Student: A tyrosine stands out on one strand of this site, offering both an aromatic ring and a hydroxyl. The target is human RNA-binding protein 12 (RBM12), and the binder is an antibody Fv.

Target: FCVYLKGLPFEAENKHVIDFFKKLDIVEDSIYIAYGPNGKATGEGFVEFRNEADYKAALCRHKQYMGNRFIQVHPITK

Starting design: VH: QVQLVQSGAEVKKPGASVKVSCKASGYTFTSYHMNWVRQAPRQGLEWMGMIQPSEDSTIYAQKFKDRVTMTRDTSTSTVYMELSSLRSEDTAVYYCARSGWDTGDYYFDYWGQGTLVTVSS VL: DIVMTQTPLSLSVTPGQPASISCRSSESLLYSEGETYFYWYLHKPGQPPQLLIYLGSNRASGVPDRFSGSGSGTDFTLKISRVEAEDVGVYYCMQAIEVPYTFGGGTKVEIK

Predicted structure:
Amino acid sequence: FCVYLKGLPFEAENKHVIDFFKKLDIVEDSIYIAYGPNGKATGEGFVEFRNEADYKAALCRHKQYMGNRFIQVHPITK
Amino acid sequence: QVQLVQSGAEVKKPGASVKVSCKASGYTFTSYHMNWVRQAPRQGLEWMGMIQPSEDSTIYAQKFKDRVTMTRDTSTSTVYMELSSLRSEDTAVYYCARSGWDTGDYYFDYWGQGTLVTVSS
Amino acid sequence: DIVMTQTPLSLSVTPGQPASISCRSSESLLYSEGETYFYWYLHKPGQPPQLLIYLGSNRASGVPDRFSGSGSGTDFTLKISRVEAEDVGVYYCMQAIEVPYTFGGGTKVEIK
């Protein structure tokens, strides 16, 4: 039960992803934030949820805000 | 059909508060943000903030953060905007505007008719 | 906050002639996926504002094809290929890539 994240702020860290999905049973070890050669986040990431209910709830947070910018949350089939 | 109907015009003294209502119909109220945008006489449009009714979560423009409160009543599909400590420069038409047709779309596709708030001594 | 600068401040147009309105943002409005969170609204006299163009170049439902939006990054243009009497009003650009959402100062379009 994985989601793909887009639009992460340059300063995004695992704690921001955890807070964005607060109240959901996230697999914290699964959090991945892509970084470019400059050490800044590229805006992409993914994260896993322990059950289908929390995965579906995570998809409903699509275009909700992390800081002053919204985050796209997409289903992933892998 | 989507419809946003606002409360009527108000005349207020400086230092008072005003609460404007926006009643929504024709769509799933809790699936969209509601925004407030104002226009002072001979000026442009100014975004004040938004509320997501399902979670009762709000984001306010920093300029209004200390004076604005947005609330909702899901049983009547109504959003309220309260602006306190009114000044003469708060004289404006206040609009509610729905953003998008799904969660997170932030363009204003439907607007209320506007509510004139006049602040004068 | 992202500053949106519109030009011109006003236009006086002979019916049937084209019109062009520019908007420049102080920061890029391009989201990581290539979407551009830029919008045009028309505020006609006696009516609430109405959406004309969303995500840079898409016409909203019911908007005639004589309206077209273009541009990317920080520079945007609204074109009206043939101005009609019903097009009178104030045109506003807006960004929604970050809060607070901000509008341009407006461009008043009048018929000569």

Tutor: That is target Y65. Numbering is sequential along each chain; binder residues carry VH or VL, and unprefixed residues are the target's. All structures and binding effects here are computed, not measured. Each candidate is made from the best design so far, the reference, and compared with it.

Student: Does binding survive VL E98L with VL Y101N intact?

Tutor: Yes, it is predicted to stay about level. These CDR-L3 edits remove a charge and a ring, but neither design has a reliable pose to interpret. The start remains the reference.

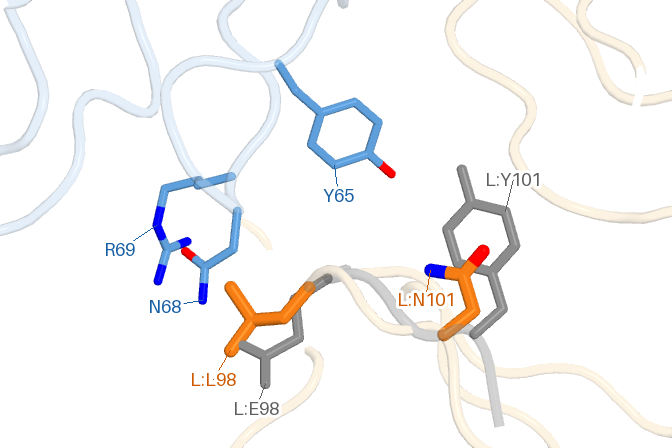
VL E98L and VL Y101N with Y65, N68 and R69, showing old side chains in gray, new ones in orange and target residues in blue. In every panel, a dashed line is a polar contact in that particular model; only those that persist from model to model count as bonds in the text.

Student: Would VL E98S with VL V99F be worth keeping?

Tutor: No, predicted binding declines. CDR-L3 loses an acid and gains a bulky ring, but with placement still uncertain, contacts cannot say why it suffers.

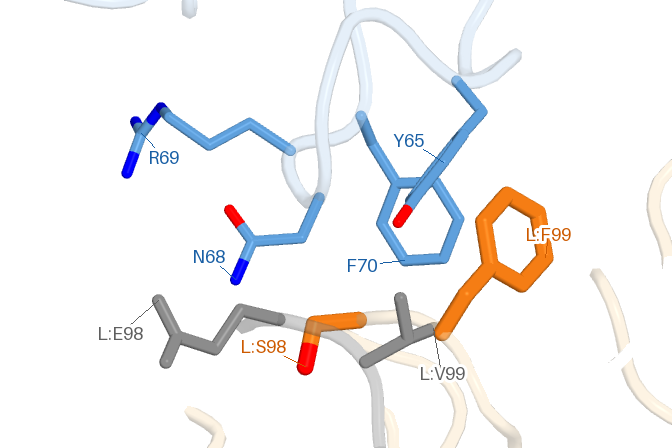
VL E98S and VL V99F with Y65, N68, R69 and F70.

Student: Suppose I order VL V99I. Should it bind better or worse?

Tutor: Neither; the prediction is about the same, so it is not kept. A pose does emerge, with isoleucine against Y65 and N68 and its backbone hydrogen-bonded to that of N68.

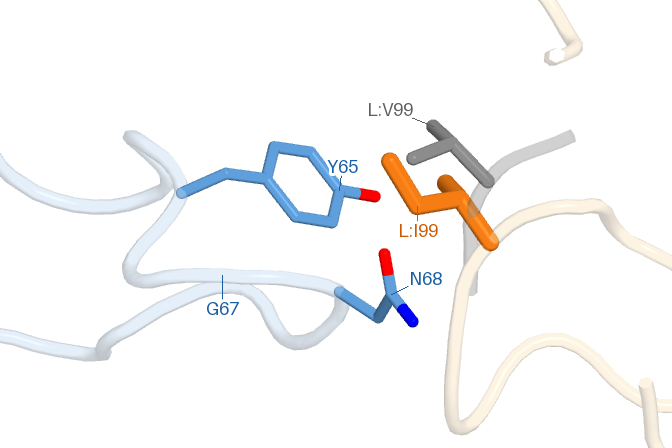
VL V99I with Y65, G67 and N68.

Student: Pick the word for VL A96S with VL V99L: stronger or weaker?

Tutor: Stronger, as modelled, and this candidate becomes the reference. Where the start has no settled pose, VL L99 rests against Y65 and N68 and shares a backbone hydrogen bond with N68. VL S96 only grazes Y65 and F70. Leucine's nonpolar shape may suit the tyrosine ring, but neither edit can be credited alone.

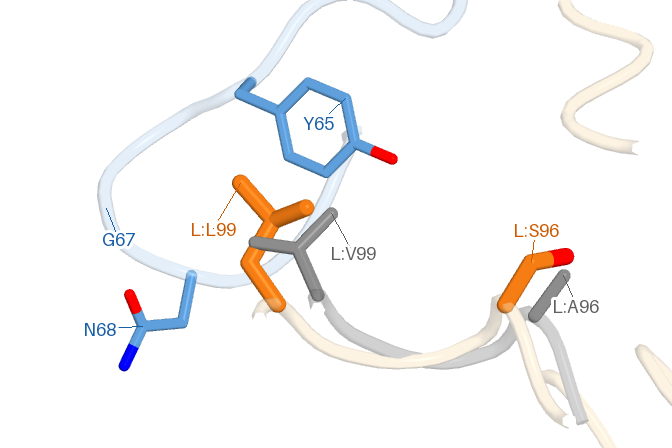
VL A96S and VL V99L with Y65, G67 and N68.

Student: Would VL E98D with VL L99Y be expected to raise or lower binding?

Tutor: Lower it greatly, most likely. In the reference, VL E98 lies against N68 and forms a salt bridge with R69, beside the leucine's contacts. The candidate cannot be placed reliably. Perhaps the shorter acid reaches poorly, or tyrosine is too bulky.

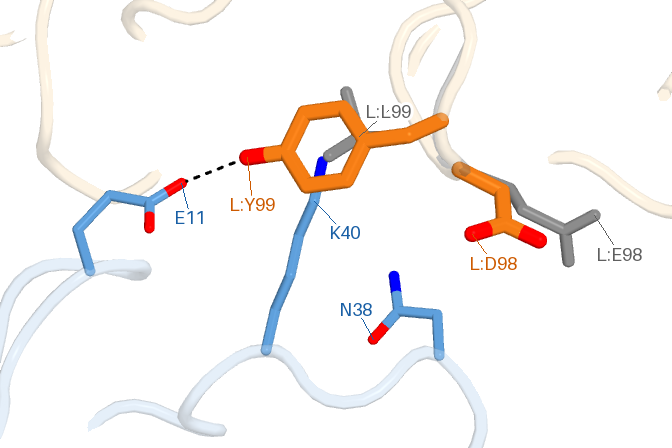
VL E98D and VL L99Y with E11, N38 and K40, the old binder overlaid on the new pose.

Student: So if I introduce VL S32N, does binding go down?

Tutor: No, it is predicted to hold steady. This CDR-L1 serine has no consistent contact, while asparagine reaches K6. An added contact need not be a gain, and the reference stays.

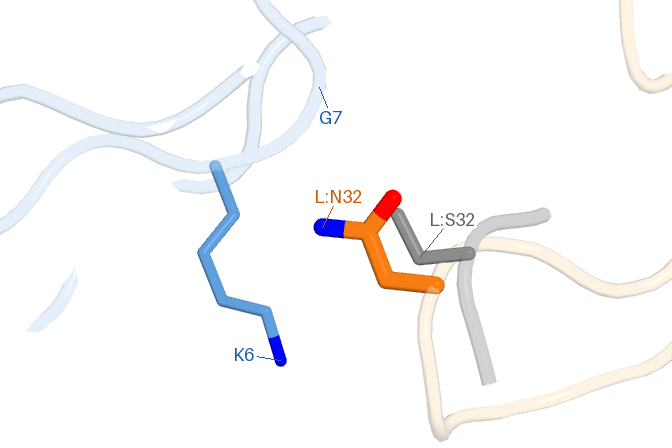
VL S32N with K6 and G7.

Student: Does binding survive VH S57E with VL S32T?

Tutor: Yes, and it is predicted to improve, so both enter the reference. Neither serine holds a lasting contact. VL T32 now brushes K6 and G7, while VH E57 in CDR-H2 still has no regular partner. These contacts hardly explain the gain.

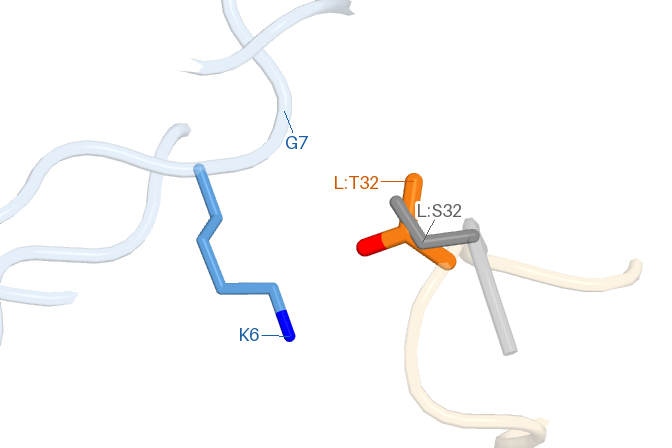
VL S32T with K6 and G7.

Student: If VL E33S were adopted, would it be worth keeping?

Tutor: No, computed binding declines. This CDR-L1 position trades a salt bridge with K6 for a hydrogen bond to Q72, and VL E35 loses its bridge to K63. VH T103 and VH G104 gain backbone hydrogen bonds to K63, and VL Y31 meets K6, apparently without compensating. An acid may matter near these lysines.

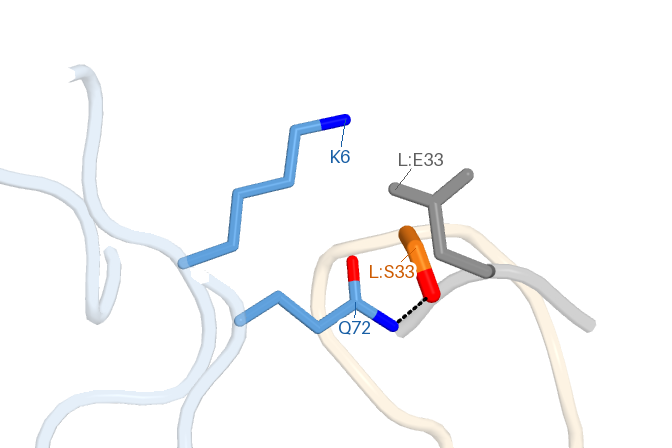
VL E33S with K6 and Q72.

Student: I'm considering ordering VL T32S with VL S96R. Better or worse?

Tutor: Far worse in predicted binding. The old threonine lightly touches K6 and G7, the old serine Y65 and F70; afterwards there is no dependable pose. An earlier reference tolerates VL S32, so I suspect the long, charged arginine fits poorly beside those rings.

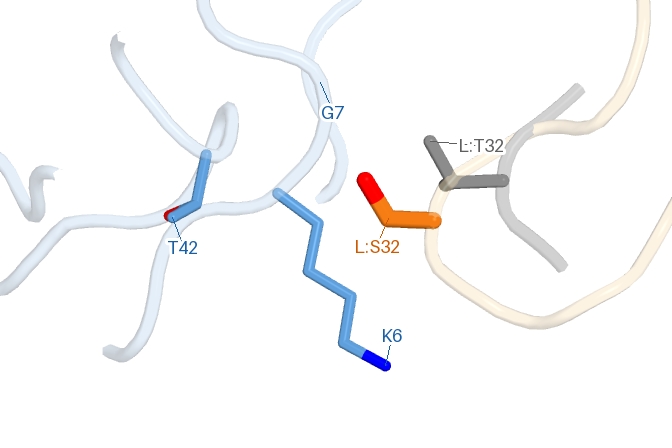
VL T32S with K6, G7 and T42.

Student: Stronger or weaker for VH M50N with VL T32S?

Tutor: Weaker, by prediction. VH M50 in CDR-H2 leans on Y65; the shorter, polar asparagine loses that contact, as does VH Y106. The VL E35 bridge to K63 also goes, while VL S32 skims K6, G7 and T42. Contacts appear elsewhere with K6, K63 and R69. Uncovering Y65 is a plausible cost, though the edits are not separated.

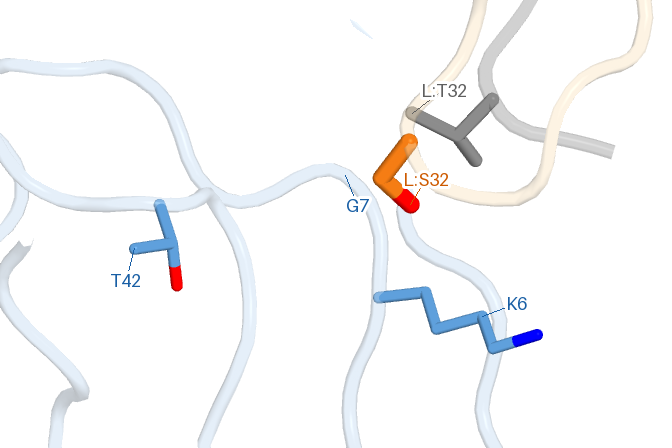
VL T32S with K6, G7 and T42.

Student: Relative to the reference, should VL E33D raise or lower binding?

Tutor: It is expected to raise it greatly, and becomes the reference. Aspartate gives up the K6 salt bridge and only brushes K63 and Q72, and the VL E35 bridge to K63 disappears. However, VH W101 gains a hydrogen bond to Q64, and backbone hydrogen bonds form from VH G104 to K63 and VL T32 to K6. Possibly a shorter acid keeps the charge while letting the loops settle closer.

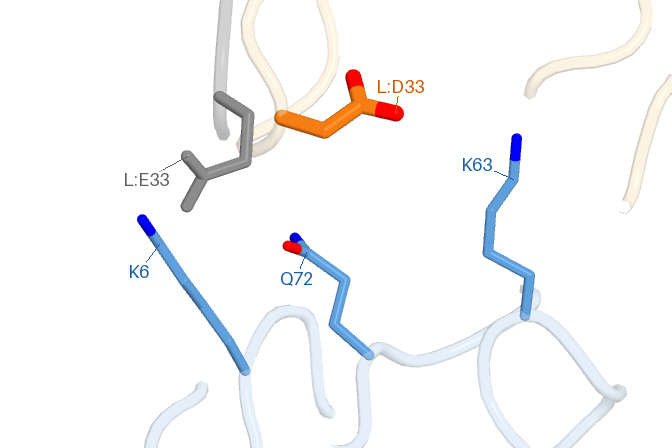
VL E33D with K6, K63 and Q72.

Student: If I introduce VL T32D with VL Y101M, does binding drop?

Tutor: No, modelled binding holds, and the reference stays. VL D32 keeps the Q72 hydrogen bond but loses K6. VL M101 still lies against Y65, without tyrosine's hydrogen bond. VH W101 and VH G104 lose their bonds to Q64 and K63, while VH E57 gains salt bridges with K22 and K23, and VH Y106 presses on K63. These changes may cancel.

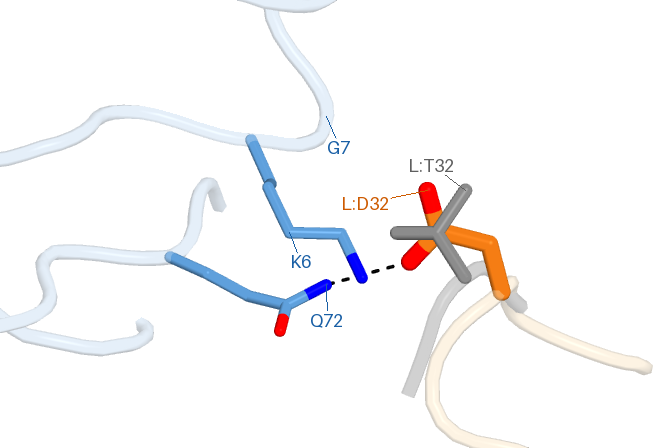
VL T32D with K6, G7 and Q72.

Student: Does binding come through VL D33L with VL Y37V intact?

Tutor: No, it is predicted to weaken sharply. VL Y37 in CDR-L1 hydrogen-bonds to K63 and sits against K63 and F70; valine lacks its reach and hydroxyl. Leucine also removes the acid near K63 and Q72. Either loss could matter, and no trustworthy pose remains to distinguish them.

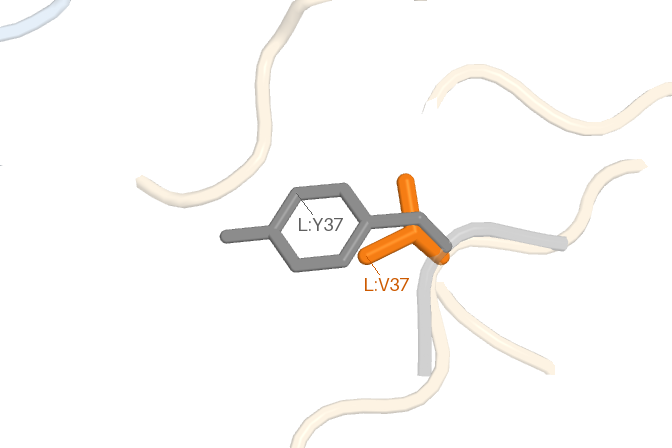
VL Y37V, the old binder overlaid on the new pose, with no target residue near enough to draw.

Student: Would VH Y106H be worth adopting?

Tutor: Not especially; predicted binding barely changes. In CDR-H3, histidine preserves tyrosine's packing against Y65 and F70 and its hydrogen bond to the K63 backbone. It adds a bond to Y65, while VH G104 loses one to K63. Either polar ring seems to serve.

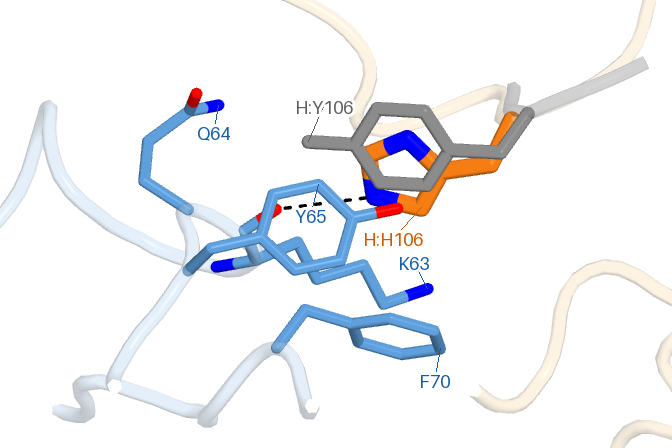
VH Y106H with K63, Q64, Y65 and F70.

Student: Which candidate is best overall?

Tutor: The one carrying VH S57E, VL S32T, VL E33D, VL A96S and VL V99L. Its predicted binding is far better than the start's, with moderate confidence in the interface.

Final design: VH: QVQLVQSGAEVKKPGASVKVSCKASGYTFTSYHMNWVRQAPRQGLEWMGMIQPSEDETIYAQKFKDRVTMTRDTSTSTVYMELSSLRSEDTAVYYCARSGWDTGDYYFDYWGQGTLVTVSS VL: DIVMTQTPLSLSVTPGQPASISCRSSESLLYTDGETYFYWYLHKPGQPPQLLIYLGSNRASGVPDRFSGSGSGTDFTLKISRVEAEDVGVYYCMQSIELPYTFGGGTKVEIK

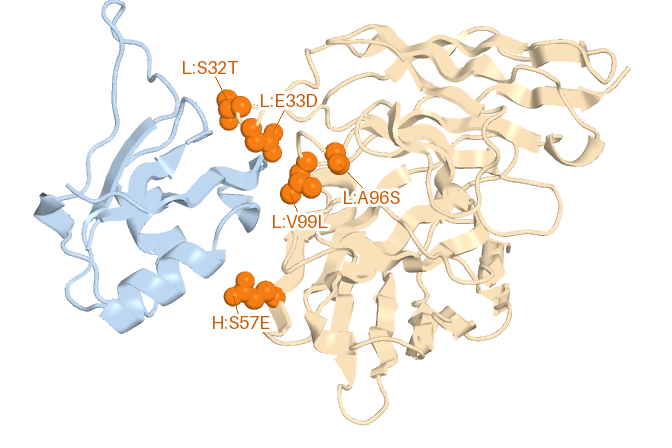
The final complex, with the target pale blue, the binder pale orange and side chains that differ from the start as orange spheres.

Student: What does this target want from a binder?

Tutor: The predictions favor nonpolar and aromatic cover for Y65 from VH M50, VH I59, VL L99 and VL Y101, with a polar ring at VH 106 spanning Y65 and F70. VL Y31 and VL Y37 also cover F70 and supply hydrogen bonds. Around that core, VH W101 bonds to Q64, VH G104 to K63, and VL T32 to K6 and Q72, while VL I97 and the acidic VL E98 meet R69.

The clearest single preference is a short acid at VL 33, ahead of glutamate and then serine. Paired edits suggest, less firmly, avoiding aromatics at VL 99, arginine at VL 96, asparagine at VH 50 and valine at VL 37.